# Side-chain recognition between a minibinder and a DUF222 protein

The target was a DUF222 domain-containing protein from *Rhodococcus opacus*.

Target sequence: MAPNFCLLDRTVAEAIASSSPTTQRSIARWAARTVIERADLSNTQWVLDGLNALEEQVALPAPFDGLFNARQRVETDPALRRLRARAKPALRNQQLARQVFAVSSLTSAGATDPARAALDATYFAVADEEDTQLLLGEIRSKFLPR

Starting minibinder sequence: MDYREDIAYLKAKAPRSEDLDYVIRALEESQRSGRPLTSRVARKTVTNLYSIKGGLPDSDPELAQFIRNLVYKIES

Backbone model:
């Protein structure tokens, strides 16, 4: 998964890639935390364990040791299935996609290369075009001064 | 990347929806042009595939697995 984030927003991608490794790690952590909170996953313990490990900058626990492992856990986890079942019918299918991308962002944020972590975590954190501009605007404001 | 069989399978097996229409159009354009999906189109296509999969009954494991495989193909 070498996503073409520069095709999504080349200017932001270049700015992230040019920033320091410390800034790149901060972007990755922020993006992952943001999308996990938006997907209502902050109260799911195994997700929280992954987020806490990311925030403490230690190795991510299973299932965040692989993108497919994390996604499969979202699909099968009884608590997350119950959470999706509580959503209004029009939103239930969209909830699975949101949960999948949220854990993809968290998994990616733990990548060894800080630039890849920042770019990939951000790529998975954006959900639609309106959220894309808001999230990218916040990244520019918080991490990428002019 | 060759999506001909994927498109045919989806048309034959997946429930009809606007989400499916987008996926098929995206894959057909990639097939016609010979170019991979752009990042924006790939992301929306994967989103729609997961939306379709989330709506499937638990008793349809074949289509669910097909969708997982197709997502991997699109993202690889």
């Amino acid at each position: 998964m070498a996503p073409n984030f520069c095709l999504l927003d080349r200017t932001v991608a270049e700015a992230i890639a040019s920033s320091s490794p410390t800034t790149q790690r901060s972007i990755a952590r922020w993006a992952a935390r943001t999308v996990i909170e938006r997907a209502d996953l902050s109260n799911t313990q195994w997700v929280l364990d992954g987020l806490n490990a990311l925030e403490e900058q230690v190795a991510l626990p299973a299932p965040f040791d692989g993108l497919f492992n994390a996604r499969q856990r979202v699909e099968t986890d009884p608590a997350l299935r119950r959470l999706r079942a509580r959503a209004k019918p029009a939103l239930r299918n969209q909830q699975l996609a949101r949960q999948v991308f949220a854990v993809s962002s968290l998994t990616s944020a733990g990548a060894t290369d800080p630039a890849r972590a920042a770019l990939d975590a951000t790529y998975f954190a954006v959900a639609d075009e309106e959220d894309t501009q808001l999230l990218l605007g916040e990244i520019r404001s918080k991490f990428l001064p002019r | 990347m060759d999506y001909r069989e994927d498109i045919a399978y989806l048309k034959a097996k997946a429930p009809r929806s606007e989400d499916l229409d987008y996926v098929i159009r995206a894959l057909e354009e990639s097939q016609r042009s010979g170019r991979p999906l752009t990042s924006r189109v790939a992301r929306k296509t994967v989103t729609n595939l997961y939306s379709i999969k989330g709506g499937l009954p638990d008793s349809d494991p074949e289509l669910a697995q097909f969708i997982r495989n197709l997502v991997y193909k699109i993202e690889s």

All structures and binding outcomes described here came from computational prediction, not from measurement.

## Helix 4 and its neighbors

The first variant combined D58S, in a binder loop, with R68Y and V71L in helix 4, and was predicted to weaken binding greatly. Binder Asp58 had formed a salt bridge with target Arg81, and binder Arg68 with target Glu75, while binder Val71 only grazed target Arg71. The variant could not be placed reliably on the target. Losing the charge pairs was a plausible cause, and the starting design remained the reference.

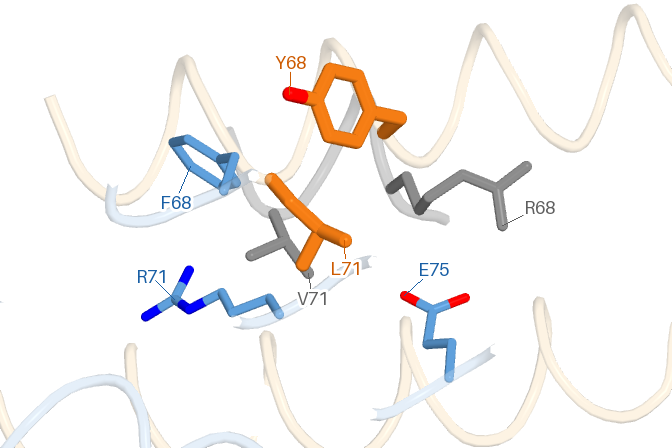
R68Y and V71L near target Phe68, Arg71 and Glu75, with old side chains in gray, new ones in orange and target residues in blue. Throughout, dashed lines are the polar contacts of just the one model drawn; only those that persist from model to model count as bonds in the text.

S51D in helix 3, together with Y72Q in helix 4, was predicted to boost binding greatly and became the reference. Binder Ser51 had touched target Asn93 and hydrogen-bonded to it through its backbone, whereas Asp51 lay against target Gln94. Binder Gln72 kept the tyrosine's contact with target Phe68. Binder Lys53 gained contact with target Leu96, and binder Gly55 lost its hydrogen bond to Asn93. These modest changes did not readily explain so large a gain.

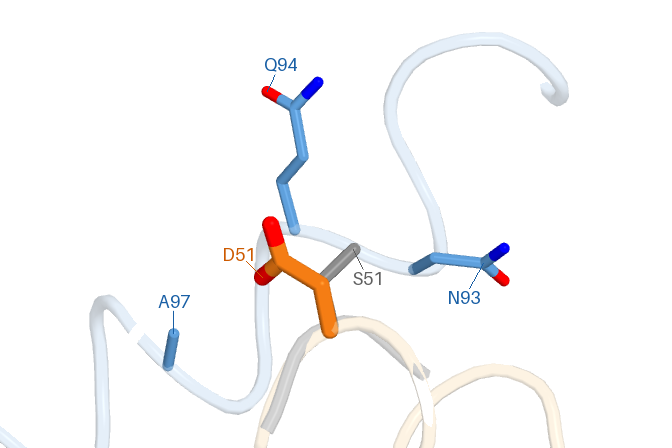
S51D beside target Asn93, Gln94 and Ala97.

## The face of helix 3

Pairing Y50K with K53F was predicted to diminish binding sharply. Binder Tyr50 had covered target Leu96, Ala97 and Val100, and binder Lys53 had paired with target Glu75 while touching Leu96. No dependable complex emerged. Placing a charge where a ring had covered a nonpolar patch may have been costly, although the second substitution clouded that reading.

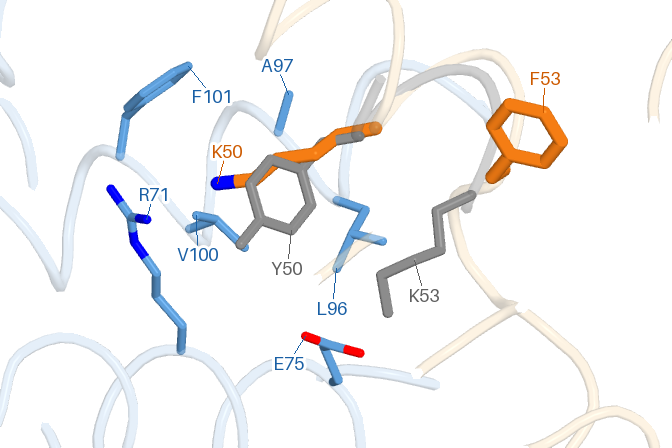
Y50K and K53F overlaid on the reference complex, near target Glu75, Leu96, Ala97 and Val100.

T47Y with Y50Q was also predicted to weaken binding greatly. Binder Thr47 had only brushed target Ala97 and Phe101, and the variant's placement was too uncertain to show what a tyrosine did there. Glutamine at position 50 again offered a polar group to the nonpolar patch, a possible liability.

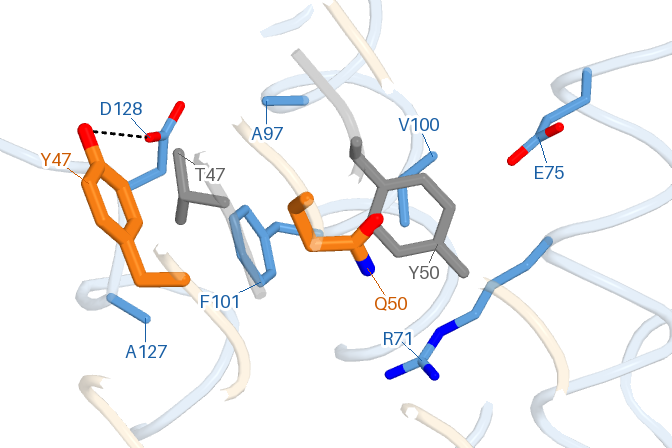
T47Y and Y50Q near target Ala97, Val100 and Phe101.

T47W alone was predicted to strengthen binding, and it was carried into the reference. Where threonine had scarcely reached the target, binder Trp47 rested against target Ala97, Arg98, Phe101 and Ala127. Its broad indole ring probably covered surface that the short side chain had left open.

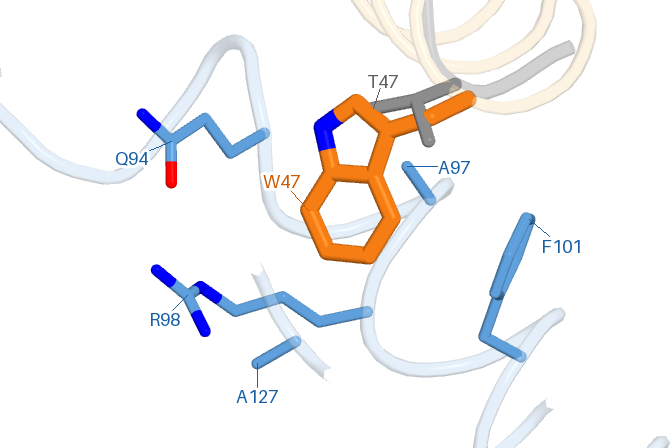
T47W among target Ala97, Arg98, Phe101 and Ala127.

G54A left predicted binding essentially unchanged. Binder Gly54 had skimmed target Leu96, while the alanine met both Leu96 and Asn93, and binder Arg43 gained contact with target Ala127. The extra contact brought no evident benefit, so the reference kept glycine.

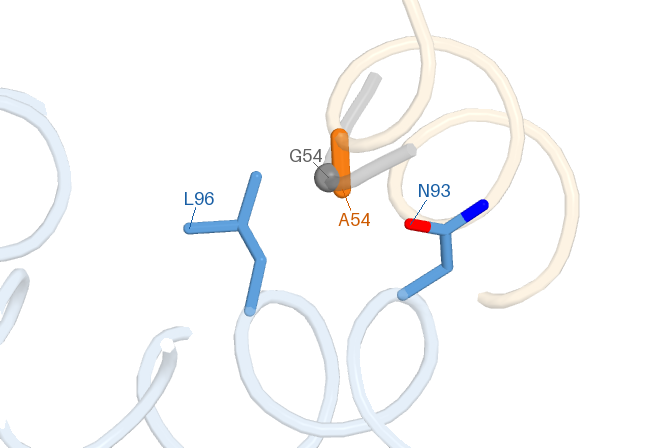
G54A beside target Asn93 and Leu96.

## Around target Phe101, Tyr123 and Arg71

Introducing R43I in helix 3 and E75Y in helix 4 was predicted to diminish binding greatly. Binder Arg43 had lain against target Phe101, Tyr123 and Val126, hydrogen-bonding to the backbone of the latter pair. Binder Glu75 had formed a salt bridge with target Arg71. Neither new side chain could reproduce these polar interactions, which may explain why no convincing complex was found.

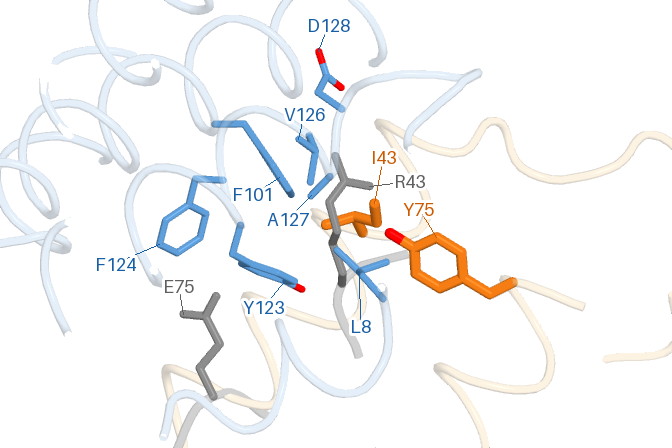
R43I and E75Y, with target Phe101, Tyr123, Phe124 and Val126 among the residues drawn.

With W47Y, binding was predicted to weaken severely. The binder shifted on the target, and Tyr47 made no consistent contact in place of the tryptophan's hold on target Ala97, Arg98, Phe101 and Ala127. Aromatic character alone was evidently insufficient. Since threonine had been tolerated, the tyrosine's shape or hydroxyl may have actively clashed with this site.

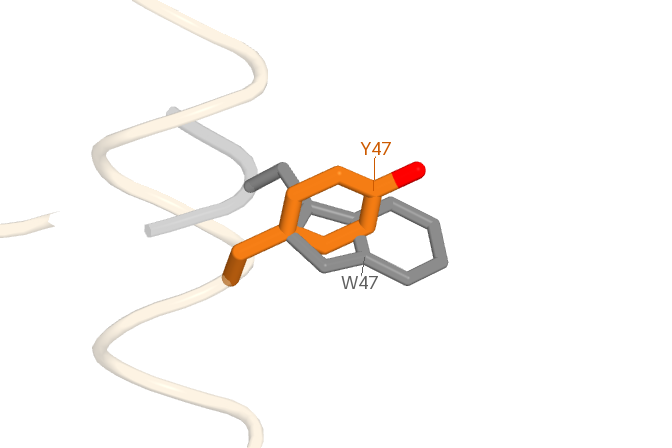
W47Y with the old binder overlaid on the new placement, where no target residue is close enough to be drawn.

R40P with E75K was predicted to weaken binding greatly. Binder Arg40 had paired with target Glu129, and binder Glu75 with target Arg71, and the variant yielded no trustworthy arrangement. Proline could have disturbed helix 3, while lysine would have set a positive charge opposite Arg71.

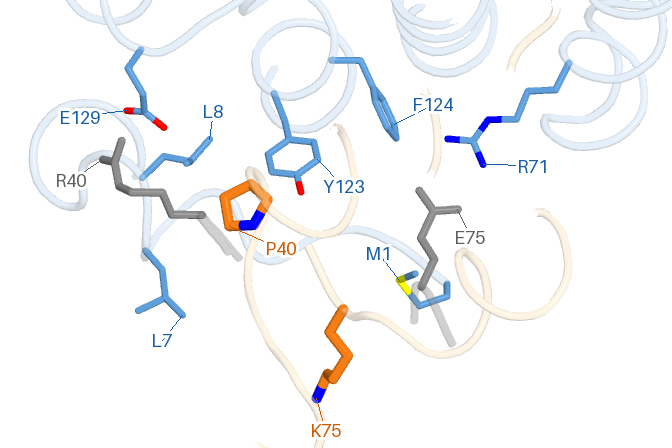
R40P and E75K overlaid on the reference complex, near target Leu8, Arg71 and Glu129.

Together, R40A and V46H in helix 3 were predicted to diminish binding steeply. Binder Ala40 lost the salt bridge to target Glu129 and only grazed target Leu8. Binder His46 still touched target Phe101, as valine had. Either the missing charge pair or a more polar neighbor for Phe101 could have been responsible.

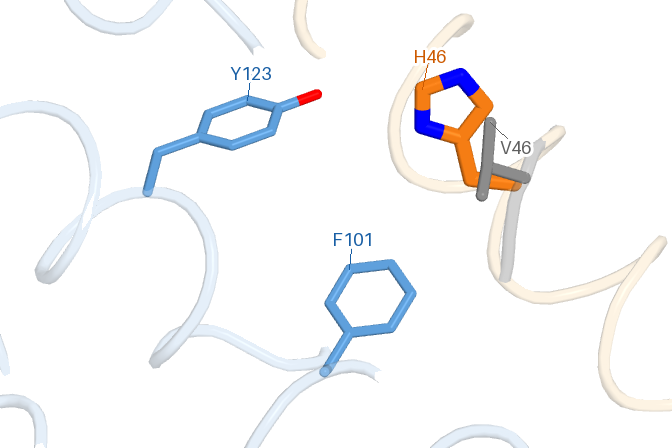
V46H beside target Phe101 and Tyr123.

R43Q made little difference to predicted binding and was not retained. Binder Gln43 preserved the hydrogen bonds and contact with target Tyr123, and touched target Ala127 in place of Phe101 and Val126. Binder Lys53 and Arg68 also settled against target Glu75. A positive charge at position 43 thus appeared dispensable when hydrogen bonding was maintained.

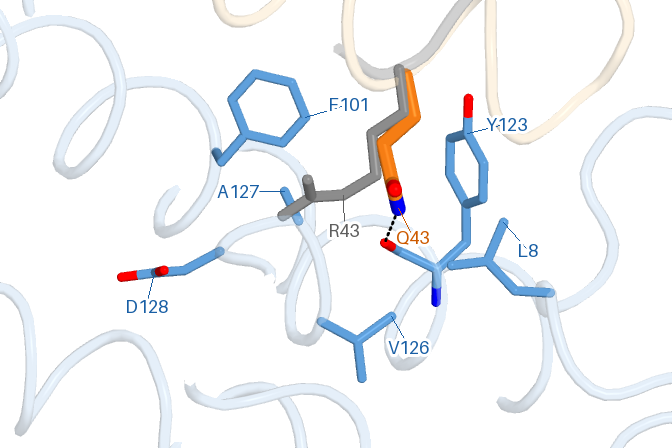
R43Q near target Phe101, Tyr123, Val126 and Ala127.

## Opposite target Arg71 and Glu75

R68Q with E75M was predicted to weaken binding greatly. Binder Gln68 made a hydrogen bond to target Glu75 in place of the salt bridge. Binder Met75 exchanged its salt bridge with target Arg71 for a backbone hydrogen bond, and nestled against target Arg71, Val100, Phe101 and Phe124. The binder moved, its Ser39 and Arg43 losing backbone hydrogen bonds to target Tyr123 while Arg43 gained one to target Ala127. The new nonpolar contacts apparently did not repay these losses.

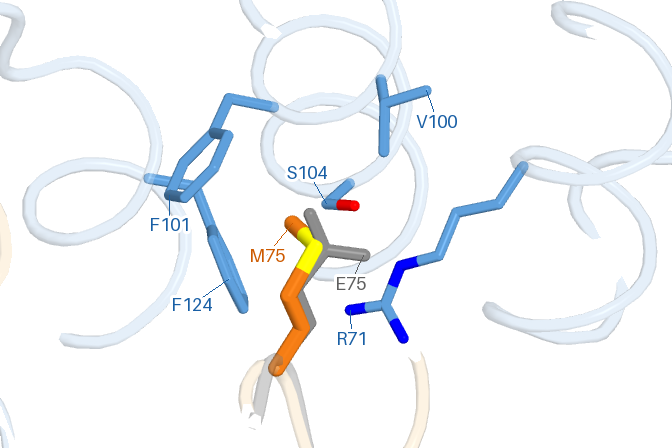
E75M near target Arg71, Val100, Phe101 and Phe124, with the old binder overlaid on the new placement.

On its own, E75Q was predicted to diminish binding greatly, and the complex became ill-defined. Glutamine has nearly the shape of glutamate but no charge, which suggested that the binder depended on the salt bridge to target Arg71.

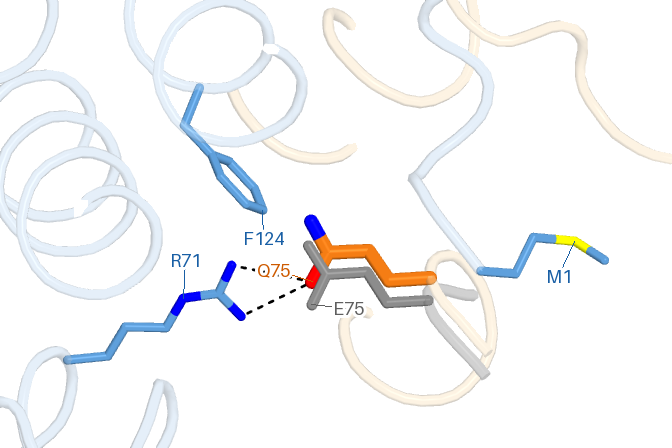
E75Q near target Met1, Arg71 and Phe124.

E75D was likewise predicted to weaken binding greatly, again leaving the binder's position unresolved. Aspartate kept the charge but was a methylene shorter, so pairing with target Arg71 probably required reach as well.

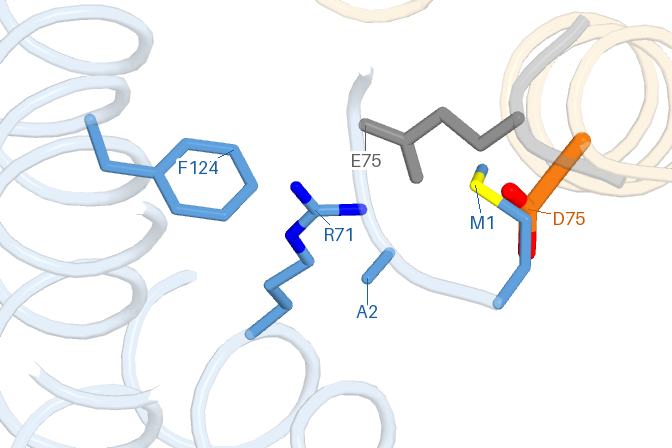
E75D overlaid on the reference complex, near target Met1, Arg71 and Phe124.

A42L in helix 3, combined with R68K, was predicted to diminish binding sharply. Binder Ala42 had sat at the edge of target Tyr123, and binder Arg68 had paired with target Glu75. No reliable complex was obtained. Leucine may have crowded Tyr123, or lysine may have been a poor substitute for the longer arginine.

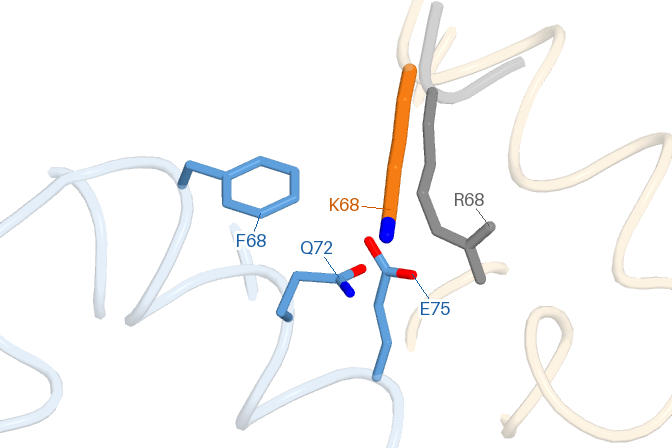
R68K overlaid on the reference complex, near target Phe68, Gln72 and Glu75.

## Around target Leu96 and Val100

The combination of Y50F, D51S and K53L in helix 3 was predicted to boost binding, and it became the reference. Binder Phe50 kept target Ala97 and Val100 but traded Leu96 for Arg71. Binder Leu53 stayed against Leu96, giving up lysine's salt bridge to target Glu75, against which binder Arg68 now also rested. The restored Ser51 only brushed target Asn93, Gln94 and Ala97, whereas aspartate had lain against Asn93 and Gln94. A more hydrophobic face may have suited this patch, though no substitution could be credited separately.

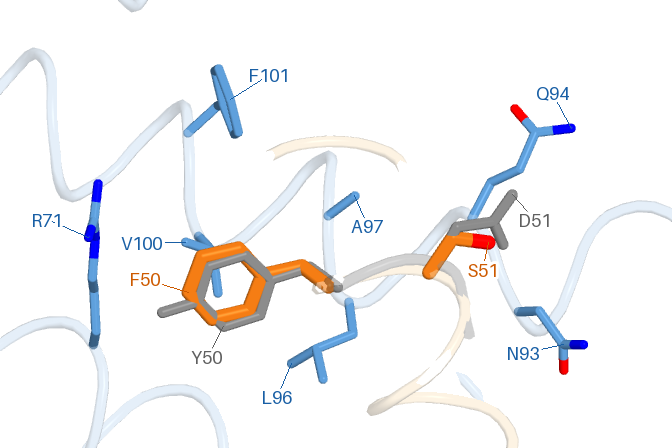
Y50F and D51S near target Arg71, Asn93, Gln94, Ala97 and Val100.

## What the target wants

That last variant was the best overall. It differed from the start by T47W, Y50F, K53L and Y72Q, and was predicted to strengthen binding greatly.

Final sequence: MDYREDIAYLKAKAPRSEDLDYVIRALEESQRSGRPLTSRVARKTVWNLFSILGGLPDSDPELAQFIRNLVQKIES

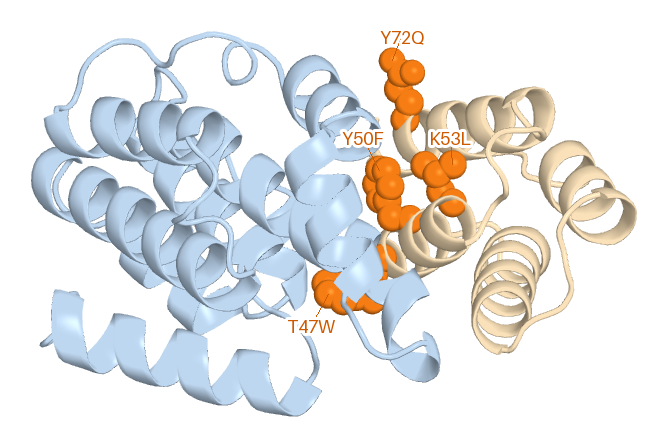
The final complex, with the target in pale blue, the binder in pale orange and side chains that differ from the start as orange spheres.

The predictions favored a hydrophobic face on binder helix 3: Val46 and Trp47 at target Phe101, an aromatic ring at position 50 over target Ala97 and Val100, and Leu53 against target Leu96. Tryptophan at 47 was the only improvement traced to a single substitution. Binder Ser39 hydrogen-bonded to target Asn4 and Tyr123, and position 43 accepted arginine or glutamine, each bonding to Tyr123.

Around that face, the predictions favored complementary charges, most clearly binder Glu75 opposite target Arg71. Binder Arg40, Asp58 and Arg68, paired with target Glu129, Arg81 and Glu75 respectively, also seemed worth keeping, although each was changed only alongside other positions. The predictions argued against tyrosine at 47, against neutralizing or shortening binder Glu75 and, less certainly, against lysine or glutamine at 50.